Mutating a nanobody against an MmcQ/YjbR family DNA-binding protein

Target, from Acidobacteriota: MMNAEHFRRIALQMEGAIEGAHMGHPDFRVNGRIFATLHPDLQRGMVKLTPEQQQRFTRENPEMFVPESGAWGRQGCTRVRLDLVGEDALGETITLAWQNTTRKNVVGQAKPKRKTRSIPPSPKR

Starting nanobody: QVQLQESGGGLVQAGGSLRLSCAVSGITVSLALMYWYRQAPGKQRELVAIINRDGRITYADSAKGRFTISRDNTKNTVYLQMDNLKPEDTAVYYCNAFRNFNPYWGQGTQVTVSS

Predicted starting complex, target first:
């Protein structure tokens, strides 16, 4: 029972996450690489899982998580039905996509020109 | 007022063990998505483990087989048991709670693993 704003909020809470919006497709990037997107209809999202993670989520929740078509799906790109997914599964899959993408930080990756934010510690009272 | 307080960090020899605790007040840990992250100097913060509200657990590859996340609902506390520690596990470890689309972070606890 999520919507595009919920997806966006979760994605932008990831450390270093930046929203792009090119050609009407919101995307969410870390270190210059996309880890998640919103479909133009704003009813579906995409998360870049590993093939192993994708298999787990699609097996456990086939109505909520569907592989993308073609080579993208075989590489782990996974479509999320926002109207069916719960907060826990959405939070977990976006976090995994973010982690997968930060772990692809290889030799020679240029520092992004966009402002990168660390996730701050929670305020204490 | 939501507060998360990590403890249990310290200096340990490679191969050793530590147990981190995250004491939570202001929210119920069984009603939140609970995370452990870590951050080494000069590196981006990385996921270590997740425990969902229903108790389902997910580990990052670096943690699998060596670290165990658990939750004690009576103490409103989340734990990270870290075994067979390696120098590359040296980092500040952070507890994070996510509830109602709001993140809550602890201040972190330092873990230092000497060779």
């Amino acid at each position: 029972m999520m919507n595009a704003e919920h997806f966006r909020r979760i994605a932008l809470q990831m450390e270093g996450a930046i929203e792009g919006a090119h050609m009407g497709h919101p995307d969410f990037r870390v270190n210059g690489r996309i880890f998640a997107t919103l479909h133009p209809d704003l009813q579906r999202g995409m998360v870049k899982l590993t093939p192993e993670q994708q298999q787990r989520f699609t097996r456990e929740n086939p109505e909520m998580f569907v592989p993308e078509s073609g080579a993208w799906g075989r590489q782990g790109c996974t479509r999320v039905r926002l109207d069916l997914v719960g907060e826990d599964a959405l939070g977990e899959t976006i976090t995994l996509a973010w982690q997968n993408t930060t772990r692809k930080n290889v030799v020679g990756q240029a520092k992004p020109k966009r402002k990168t934010r660390s996730i701050p510690p929670s305020p204490k009272r | 007022q939501v507060q998360l307080q990590e403890s249990g960090g310290g200096l340990v020899q490679a191969g050793g063990s530590l147990r981190l605790s995250c004491a939570v007040s202001g929210i119920t840990v069984s009603l939140a998505l609970m995370y452990w992250y870590r951050q080494a100097p000069g590196k981006q913060r990385e996921l270590v483990a997740i425990i969902n509200r229903d108790g389902r657990i997910t580990y990052a590859d670096s943690a699998k087989g060596r670290f165990t996340i658990s939750r004690d609902n009576t103490k409103n506390t989340v734990y990270l048991q870290m075994d067979n520690l390696k120098p590359e596990d040296t980092a500040v470890y952070y507890c994070n709670a996510f509830r109602n689309f709001n993140p809550y972070w602890g201040q972190g606890t330092q873990v230092t693993v000497s060779s």

The site was mostly helical. It ran along target residues E87 to R103, with H6, R9, I10 and Q13 on one side and R56, F57 and E60 on the other. Numbering is sequential along each chain, not by an antibody scheme. All structures and binding effects were computed from models of the complex, and none was measured. Each step was compared with the reference, the best design so far, which at first was the starting nanobody.

Step 1 was T58Y/F98P. In CDR2, T58 had hydrogen-bonded to target R56 and E92 and touched L96; in CDR3, F98 had rested on target I10, Q13 and E87. For this binder, the pair was predicted to hinder binding severely. No reliable complex emerged. Tyrosine may have crowded its site, or proline may have distorted the base of CDR3.

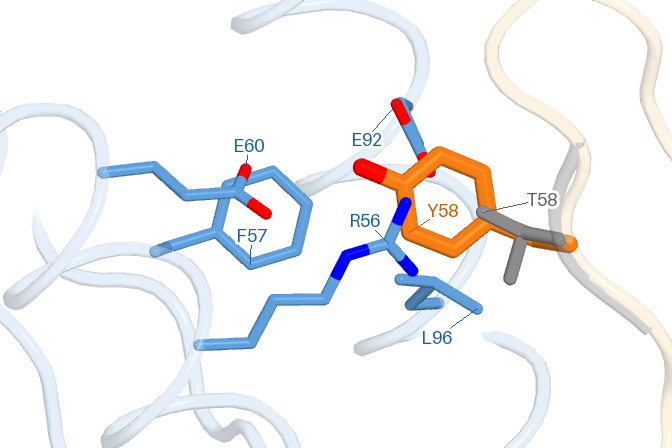
T58Y overlaid on the earlier pose near target R56, E92 and L96, with the old side chain gray, the new one orange and target residues blue. Only one of the repeated predictions is pictured each time, with dashes for its possible hydrogen bonds; the text follows the consensus of the predictions, so the two can differ.

Step 2, R53N, replaced a CDR2 arginine that met target D88 through a salt bridge, packing and a backbone hydrogen bond. Swapped into the reference, it greatly impaired predicted binding. The nanobody could not be placed with confidence, suggesting that the charge pair was an anchor that a short, neutral amide could not supply.

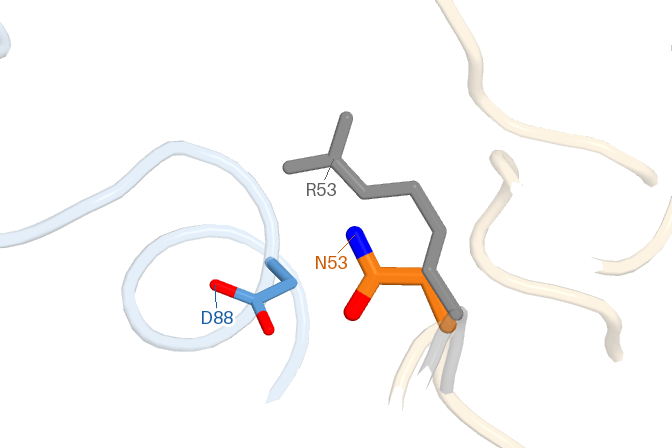
R53N beside target D88.

Step 3 was F101Y in CDR3. The phenylalanine had lain against target M2, H6, R9, I10 and E87, its backbone bonded to R9, Q13 and E87. The variant underperformed the reference in predicted binding. Tyrosine lost the I10 contact and the backbone bonds to R9 and Q13, so in this background the added hydroxyl may have displaced the loop.

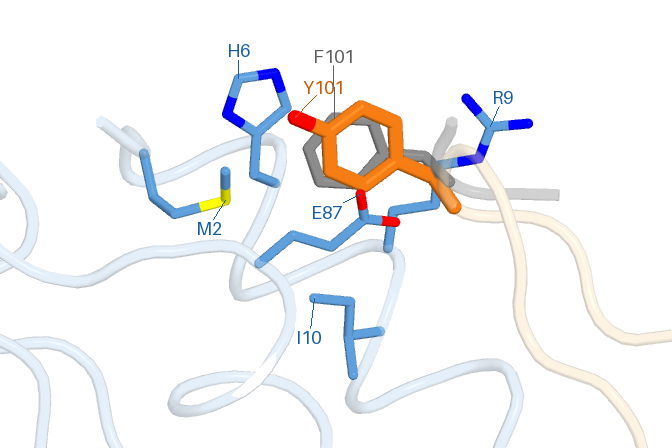
F101Y among target M2, H6, R9, I10 and E87.

Step 4, P103S, changed a CDR3 proline that leaned on target Q13. For this binder, it was predicted to be binding-neutral, and it was not kept. Serine only grazed Q13, and binder R56 lost its salt bridge to target E92. Neither contact seemed decisive.

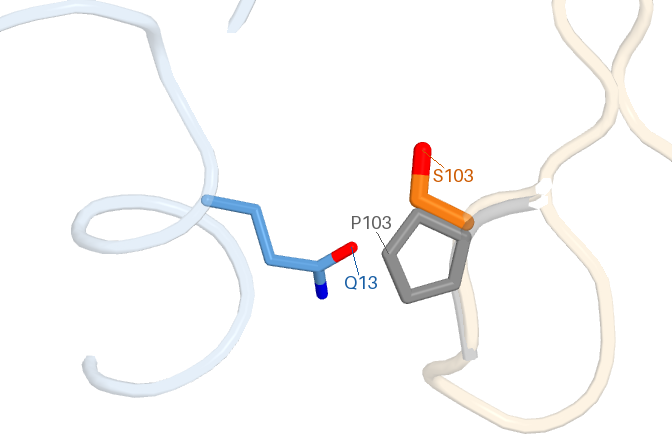
P103S next to target Q13.

Step 5 was R56H/Y104H. Binder R56, in CDR2, had formed salt bridges with target E60 and E92 while lying near the target's own R56; binder Y104 had no stable contact. Introduced into the reference, the mutations impaired modelled binding. H56 touched and hydrogen-bonded to target R56 but made no salt bridges, and H104 remained unengaged. Losing the charge pairs may have outweighed any relief from repulsion, though neither mutation was tested alone.

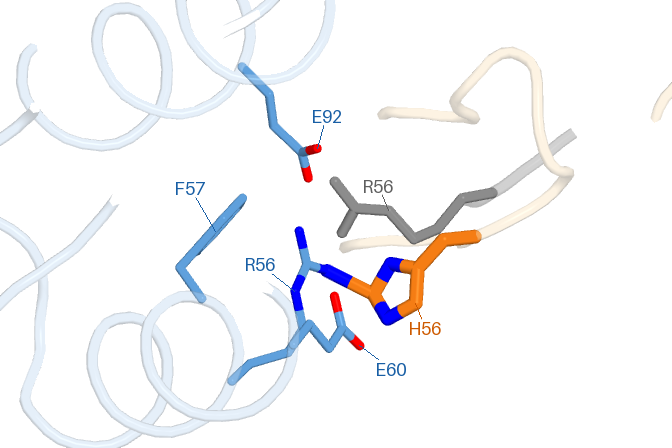
Binder R56H with target R56, F57, E60 and E92.

Step 6 was D54K/P103S. D54, in CDR2, had no lasting contact, and P103 had rested on target Q13. This set outperformed the reference in predicted binding and was carried forward. K54 was also unengaged and S103 only brushed Q13, but binder L33 and I50 gained packing on target E92 and L96, respectively. Since P103S alone had been neutral, the gain probably involved D54K, whose positive charge could suit this acidic part of the target at a distance.

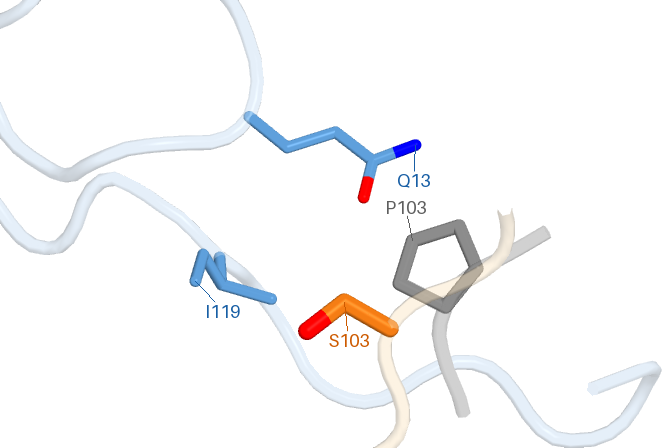
P103S with target Q13 and I119.

Step 7 was F98L/N102T, both in CDR3. F98 had contacted target I10 and E87, and N102 had hydrogen-bonded to target R9. The pair was predicted to help this binder, and the variant became the reference. Both new residues kept those contacts. Binder R45 gained a salt bridge to target E15, and binder N52 and R53 added contacts with target D88. The smaller leucine may have let the nanobody settle more favorably.

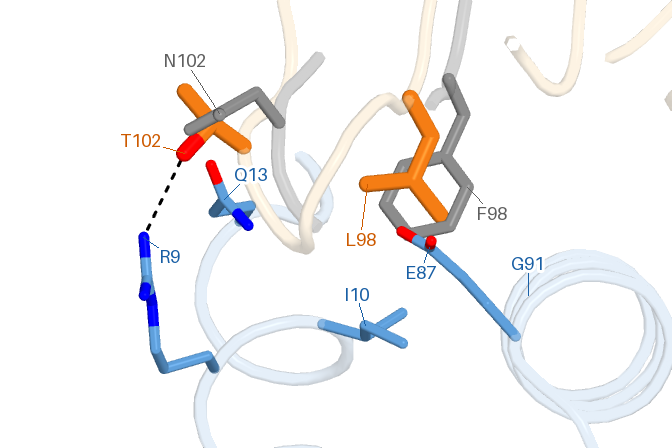
F98L/N102T near target R9, I10, Q13 and E87.

Step 8 was K54I/F101Y. K54 had skimmed target D88, while F101 had touched target M2, H6, I10 and E87, with backbone bonds to Q13 and E87. Swapped into the reference, the pair left predicted binding about the same and was dropped. I54 stayed marginal, and Y101 kept the backbone bonds but lost I10. Opposing effects of the mutations could not be excluded.

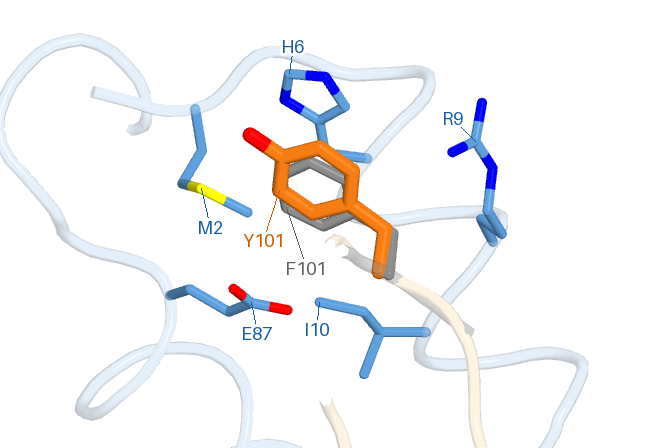
F101Y against target M2, H6, I10 and E87.

Step 9 was N52Y/R53T. Both CDR2 residues had pressed against target D88, with R53 supplying the salt bridge. In predicted binding, the set fell far below the reference. Y52 reached target D88 and E92, and T53 hydrogen-bonded to D88, but the salt bridge was gone, as was that between binder R45 and target E15. Read with step 2, this suggested that neutral contacts could not replace the charge, although the tyrosine's bulk may also have hurt.

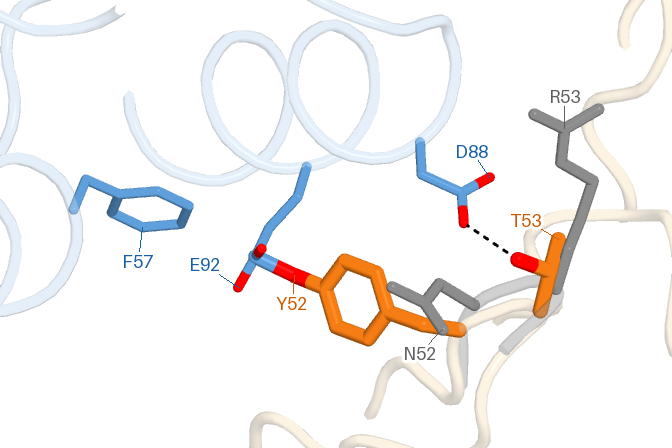
N52Y/R53T facing target F57, D88 and E92.

Step 10 was F101T/S103D. F101 had covered target M2, H6, I10 and E87, and S103 by now lay against target Q13 with a backbone bond to it. For this binder, the mutations were expected to hinder binding. D103 preserved the serine's contacts, while T101 gained a hydrogen bond to target R9 but no longer packed against M2 or E87. Loss of the broad aromatic surface was a plausible cause, though it was not isolated.

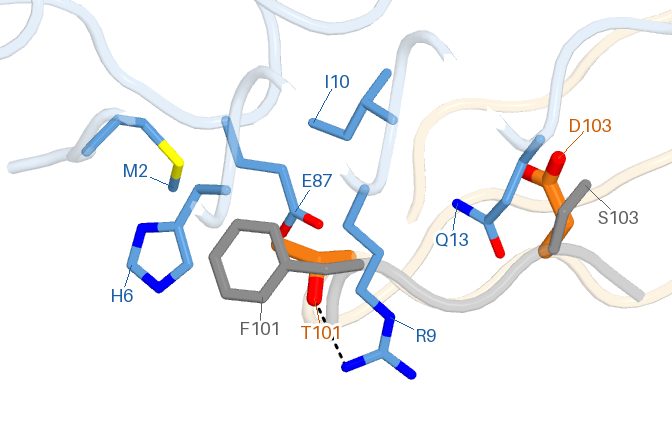
F101T/S103D with target M2, H6, R9, Q13 and E87.

Step 11 was L98I/F101Y. Both old residues had touched target I10 and E87, and F101 also reached M2 and H6. Placed in the reference, the pair did not appreciably alter modelled binding and was not retained. I98 made only glancing contact and Y101 left M2. Binder R53 gained a salt bridge to target E87 while binder R45 lost its own to target E15, so gains and losses may have cancelled.

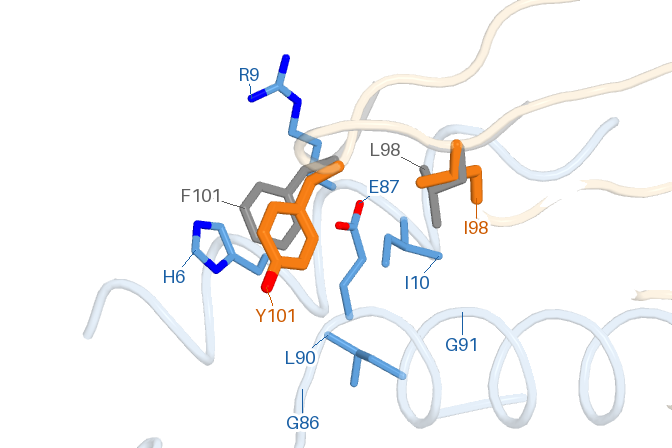
L98I/F101Y near target H6, I10, E87 and G91.

Step 12 was L98I alone, replacing the leucine that sat on target I10 and E87. The variant underperformed the reference by a wide margin in predicted binding. Isoleucine lost I10 and scarcely reached E87, and the links from binder R45 and T102 to target E15 and R9 disappeared. Branching close to the backbone probably fitted poorly here, a defect that Y101 had apparently offset in step 11.

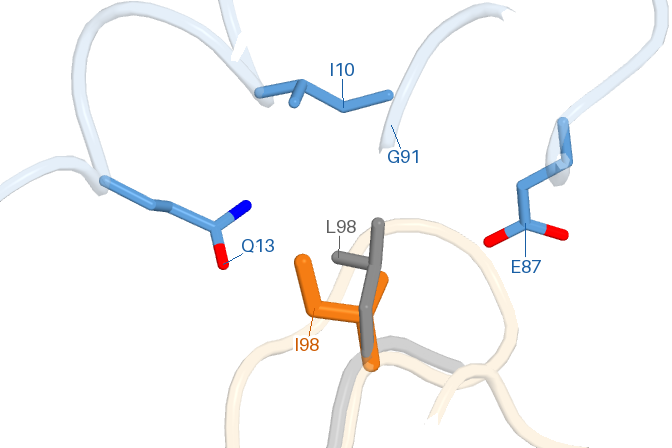
L98I beside target I10, Q13, E87 and G91.

Step 13, T102N, restored the original residue where threonine had hydrogen-bonded to target R9. For this binder, the reversion was computed to be binding-neutral, so threonine stayed. Asparagine made the same bond, which pointed to F98L as the likely source of the gain in step 7.

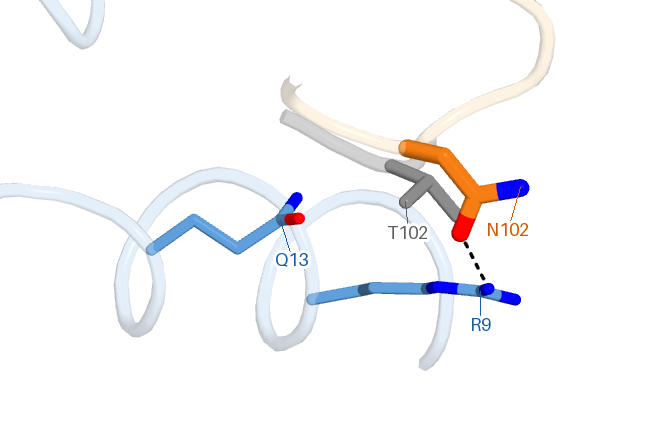
Binder T102N with target R9 and Q13.

Step 14 was F101Y alone. The phenylalanine had contacted target M2, H6, I10 and E87. Swapped into the reference, tyrosine boosted predicted binding and was carried forward. It gave up M2 but, unlike in step 3, held I10 and the backbone bond to Q13. Binder L33 gained packing on target E87, and binder R53 a salt bridge to it. Binder D61 replaced E46 as the partner of target R103, while hydrogen bonds to target T95 and R9 were lost. The mutations accepted since step 3 may have made room for the hydroxyl.

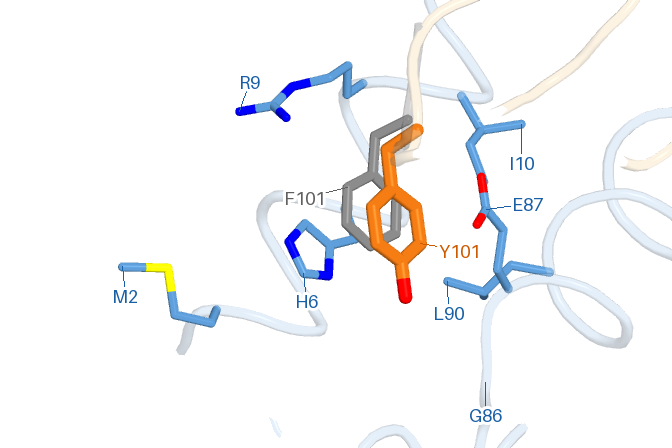
F101Y among target H6, I10, G86, E87 and L90.

Step 15 was R56M. The binder's arginine had lain against target R56 and formed a salt bridge with target E60. The variant trailed the reference in predicted binding. Methionine hardly reached either residue, and binder N52 lost hold of target E92. New hydrogen bonds from binder Y35 and T58 apparently did not make up for the missing charge pair.

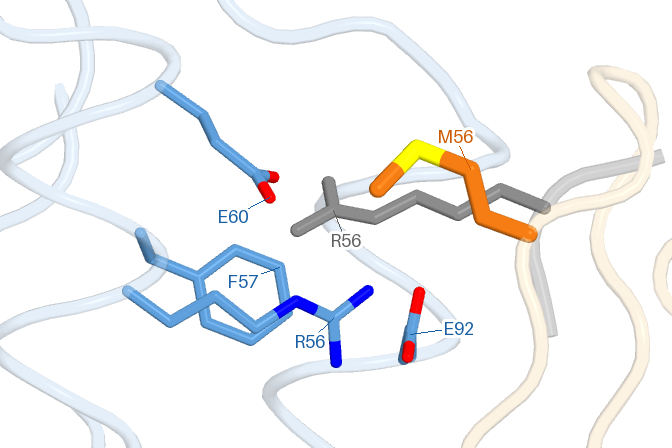
Binder R56M near target R56, E60 and E92.

Step 16 was L98P/Y101F. L98 had rested on target I10 and E87, and Y101 on those and H6. For this binder, the pair was predicted to hinder binding greatly. There was no trustworthy pose to inspect. Phenylalanine had been tolerated earlier, so suspicion fell on proline, which restricts the backbone and had also been present in step 1.

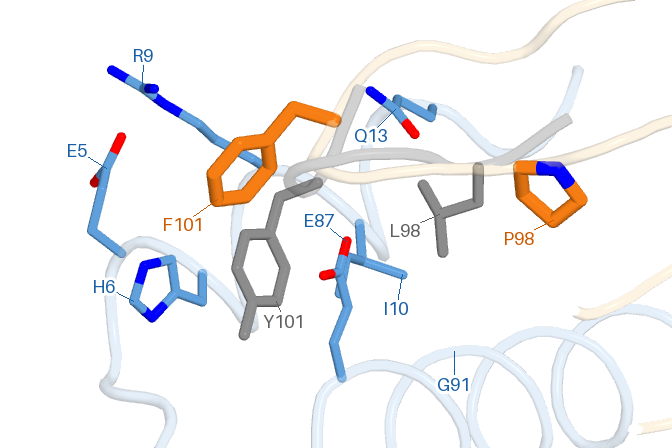
L98P/Y101F with target H6, I10, Q13 and E87.

Step 17 was L33E/K54R. In CDR1, L33 had nestled against target E87, D88 and G91, while K54 had only brushed D88. Introduced into the reference, the mutations sharply impaired predicted binding. No dependable complex was obtained. A glutamate pushed against acidic residues seemed a likelier cause than the conservative exchange at 54, but the two were not separated.

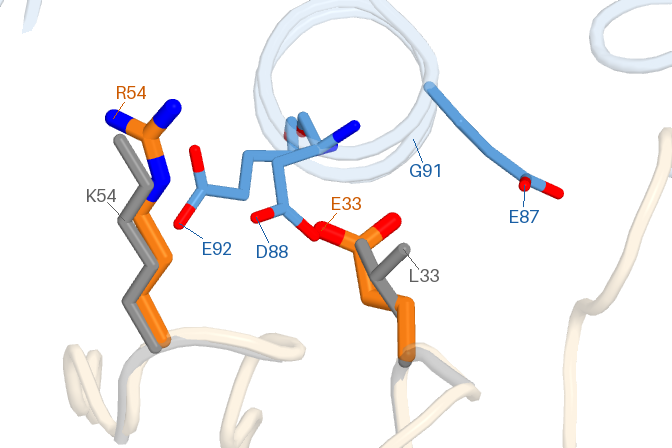
L33E/K54R overlaid on the earlier pose near target E87, D88, G91 and E92.

Step 18, R56N, replaced the binder arginine that touched target R56 and paired with target E60. The variant underperformed the reference in computed binding. Asparagine made no persistent contact, probably because it was short and uncharged, and the surrounding interface shifted much as it had with methionine.

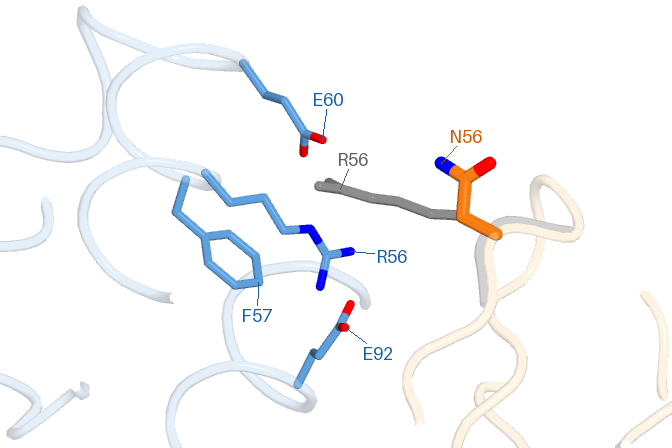
Binder R56N beside target R56, E60 and E92.

Step 19, R56Q, put a longer amide in place of the same arginine, the partner of target E60. For this binder, it was predicted to hinder binding. Glutamine just grazed E60 and could form no salt bridge. Every replacement tried here was consistent with a need for both reach and positive charge.

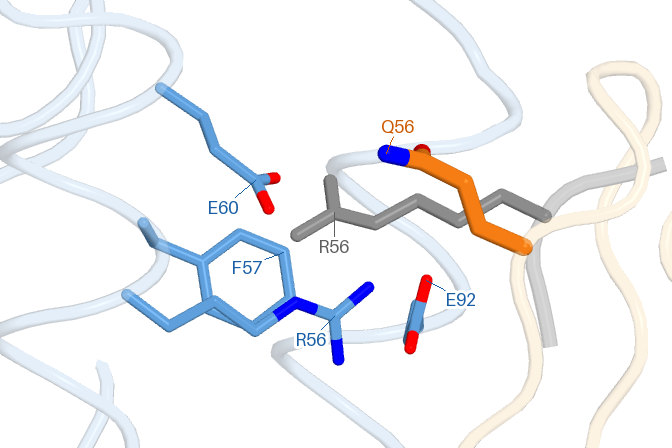
Binder R56Q facing target R56, E60 and E92.

The best design was that of step 14, carrying D54K/F98L/F101Y/N102T/P103S. It had a confidently modelled interface and was predicted to bind far better than the starting nanobody.

Final sequence: QVQLQESGGGLVQAGGSLRLSCAVSGITVSLALMYWYRQAPGKQRELVAIINRKGRITYADSAKGRFTISRDNTKNTVYLQMDNLKPEDTAVYYCNALRNYTSYWGQGTQVTVSS

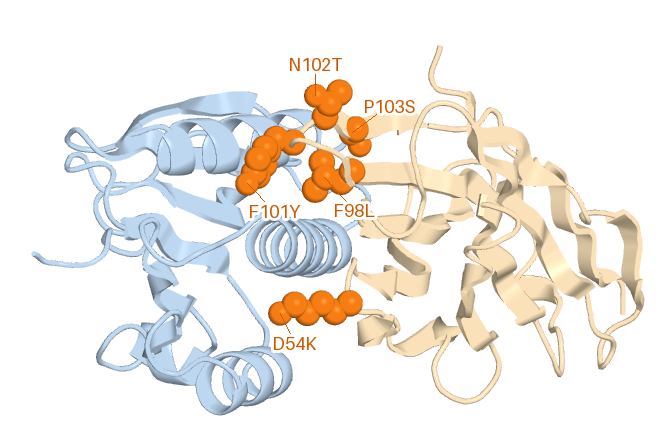
The whole final complex, with the target pale blue, the binder pale orange and side chains that differ from the start as orange spheres.

Overall, the predictions favored long, positive side chains in CDR2 facing the target's acids: binder R53 for target E87 and D88, and binder R56 for target E60, despite the like charge nearby. Removing the acid at binder position 54 also appeared useful. In CDR3 they favored leucine at 98 against target I10 and E87, and an aromatic ring at 101 against target H6, I10 and E87, with backbone bonds to Q13 and E87. Tyrosine was preferred there only after other mutations were in place. Binder positions 102 and 103 tolerated small polar residues. Framework residues Y37 and L47 lay against target W98 and T95, respectively, but were never varied.

The predictions argued against neutral replacements at binder positions 53 and 56, and against isoleucine at 98. On the less direct evidence of paired mutations, they also disfavored proline at 98, a small side chain at 101, and an acid in place of the nonpolar L33.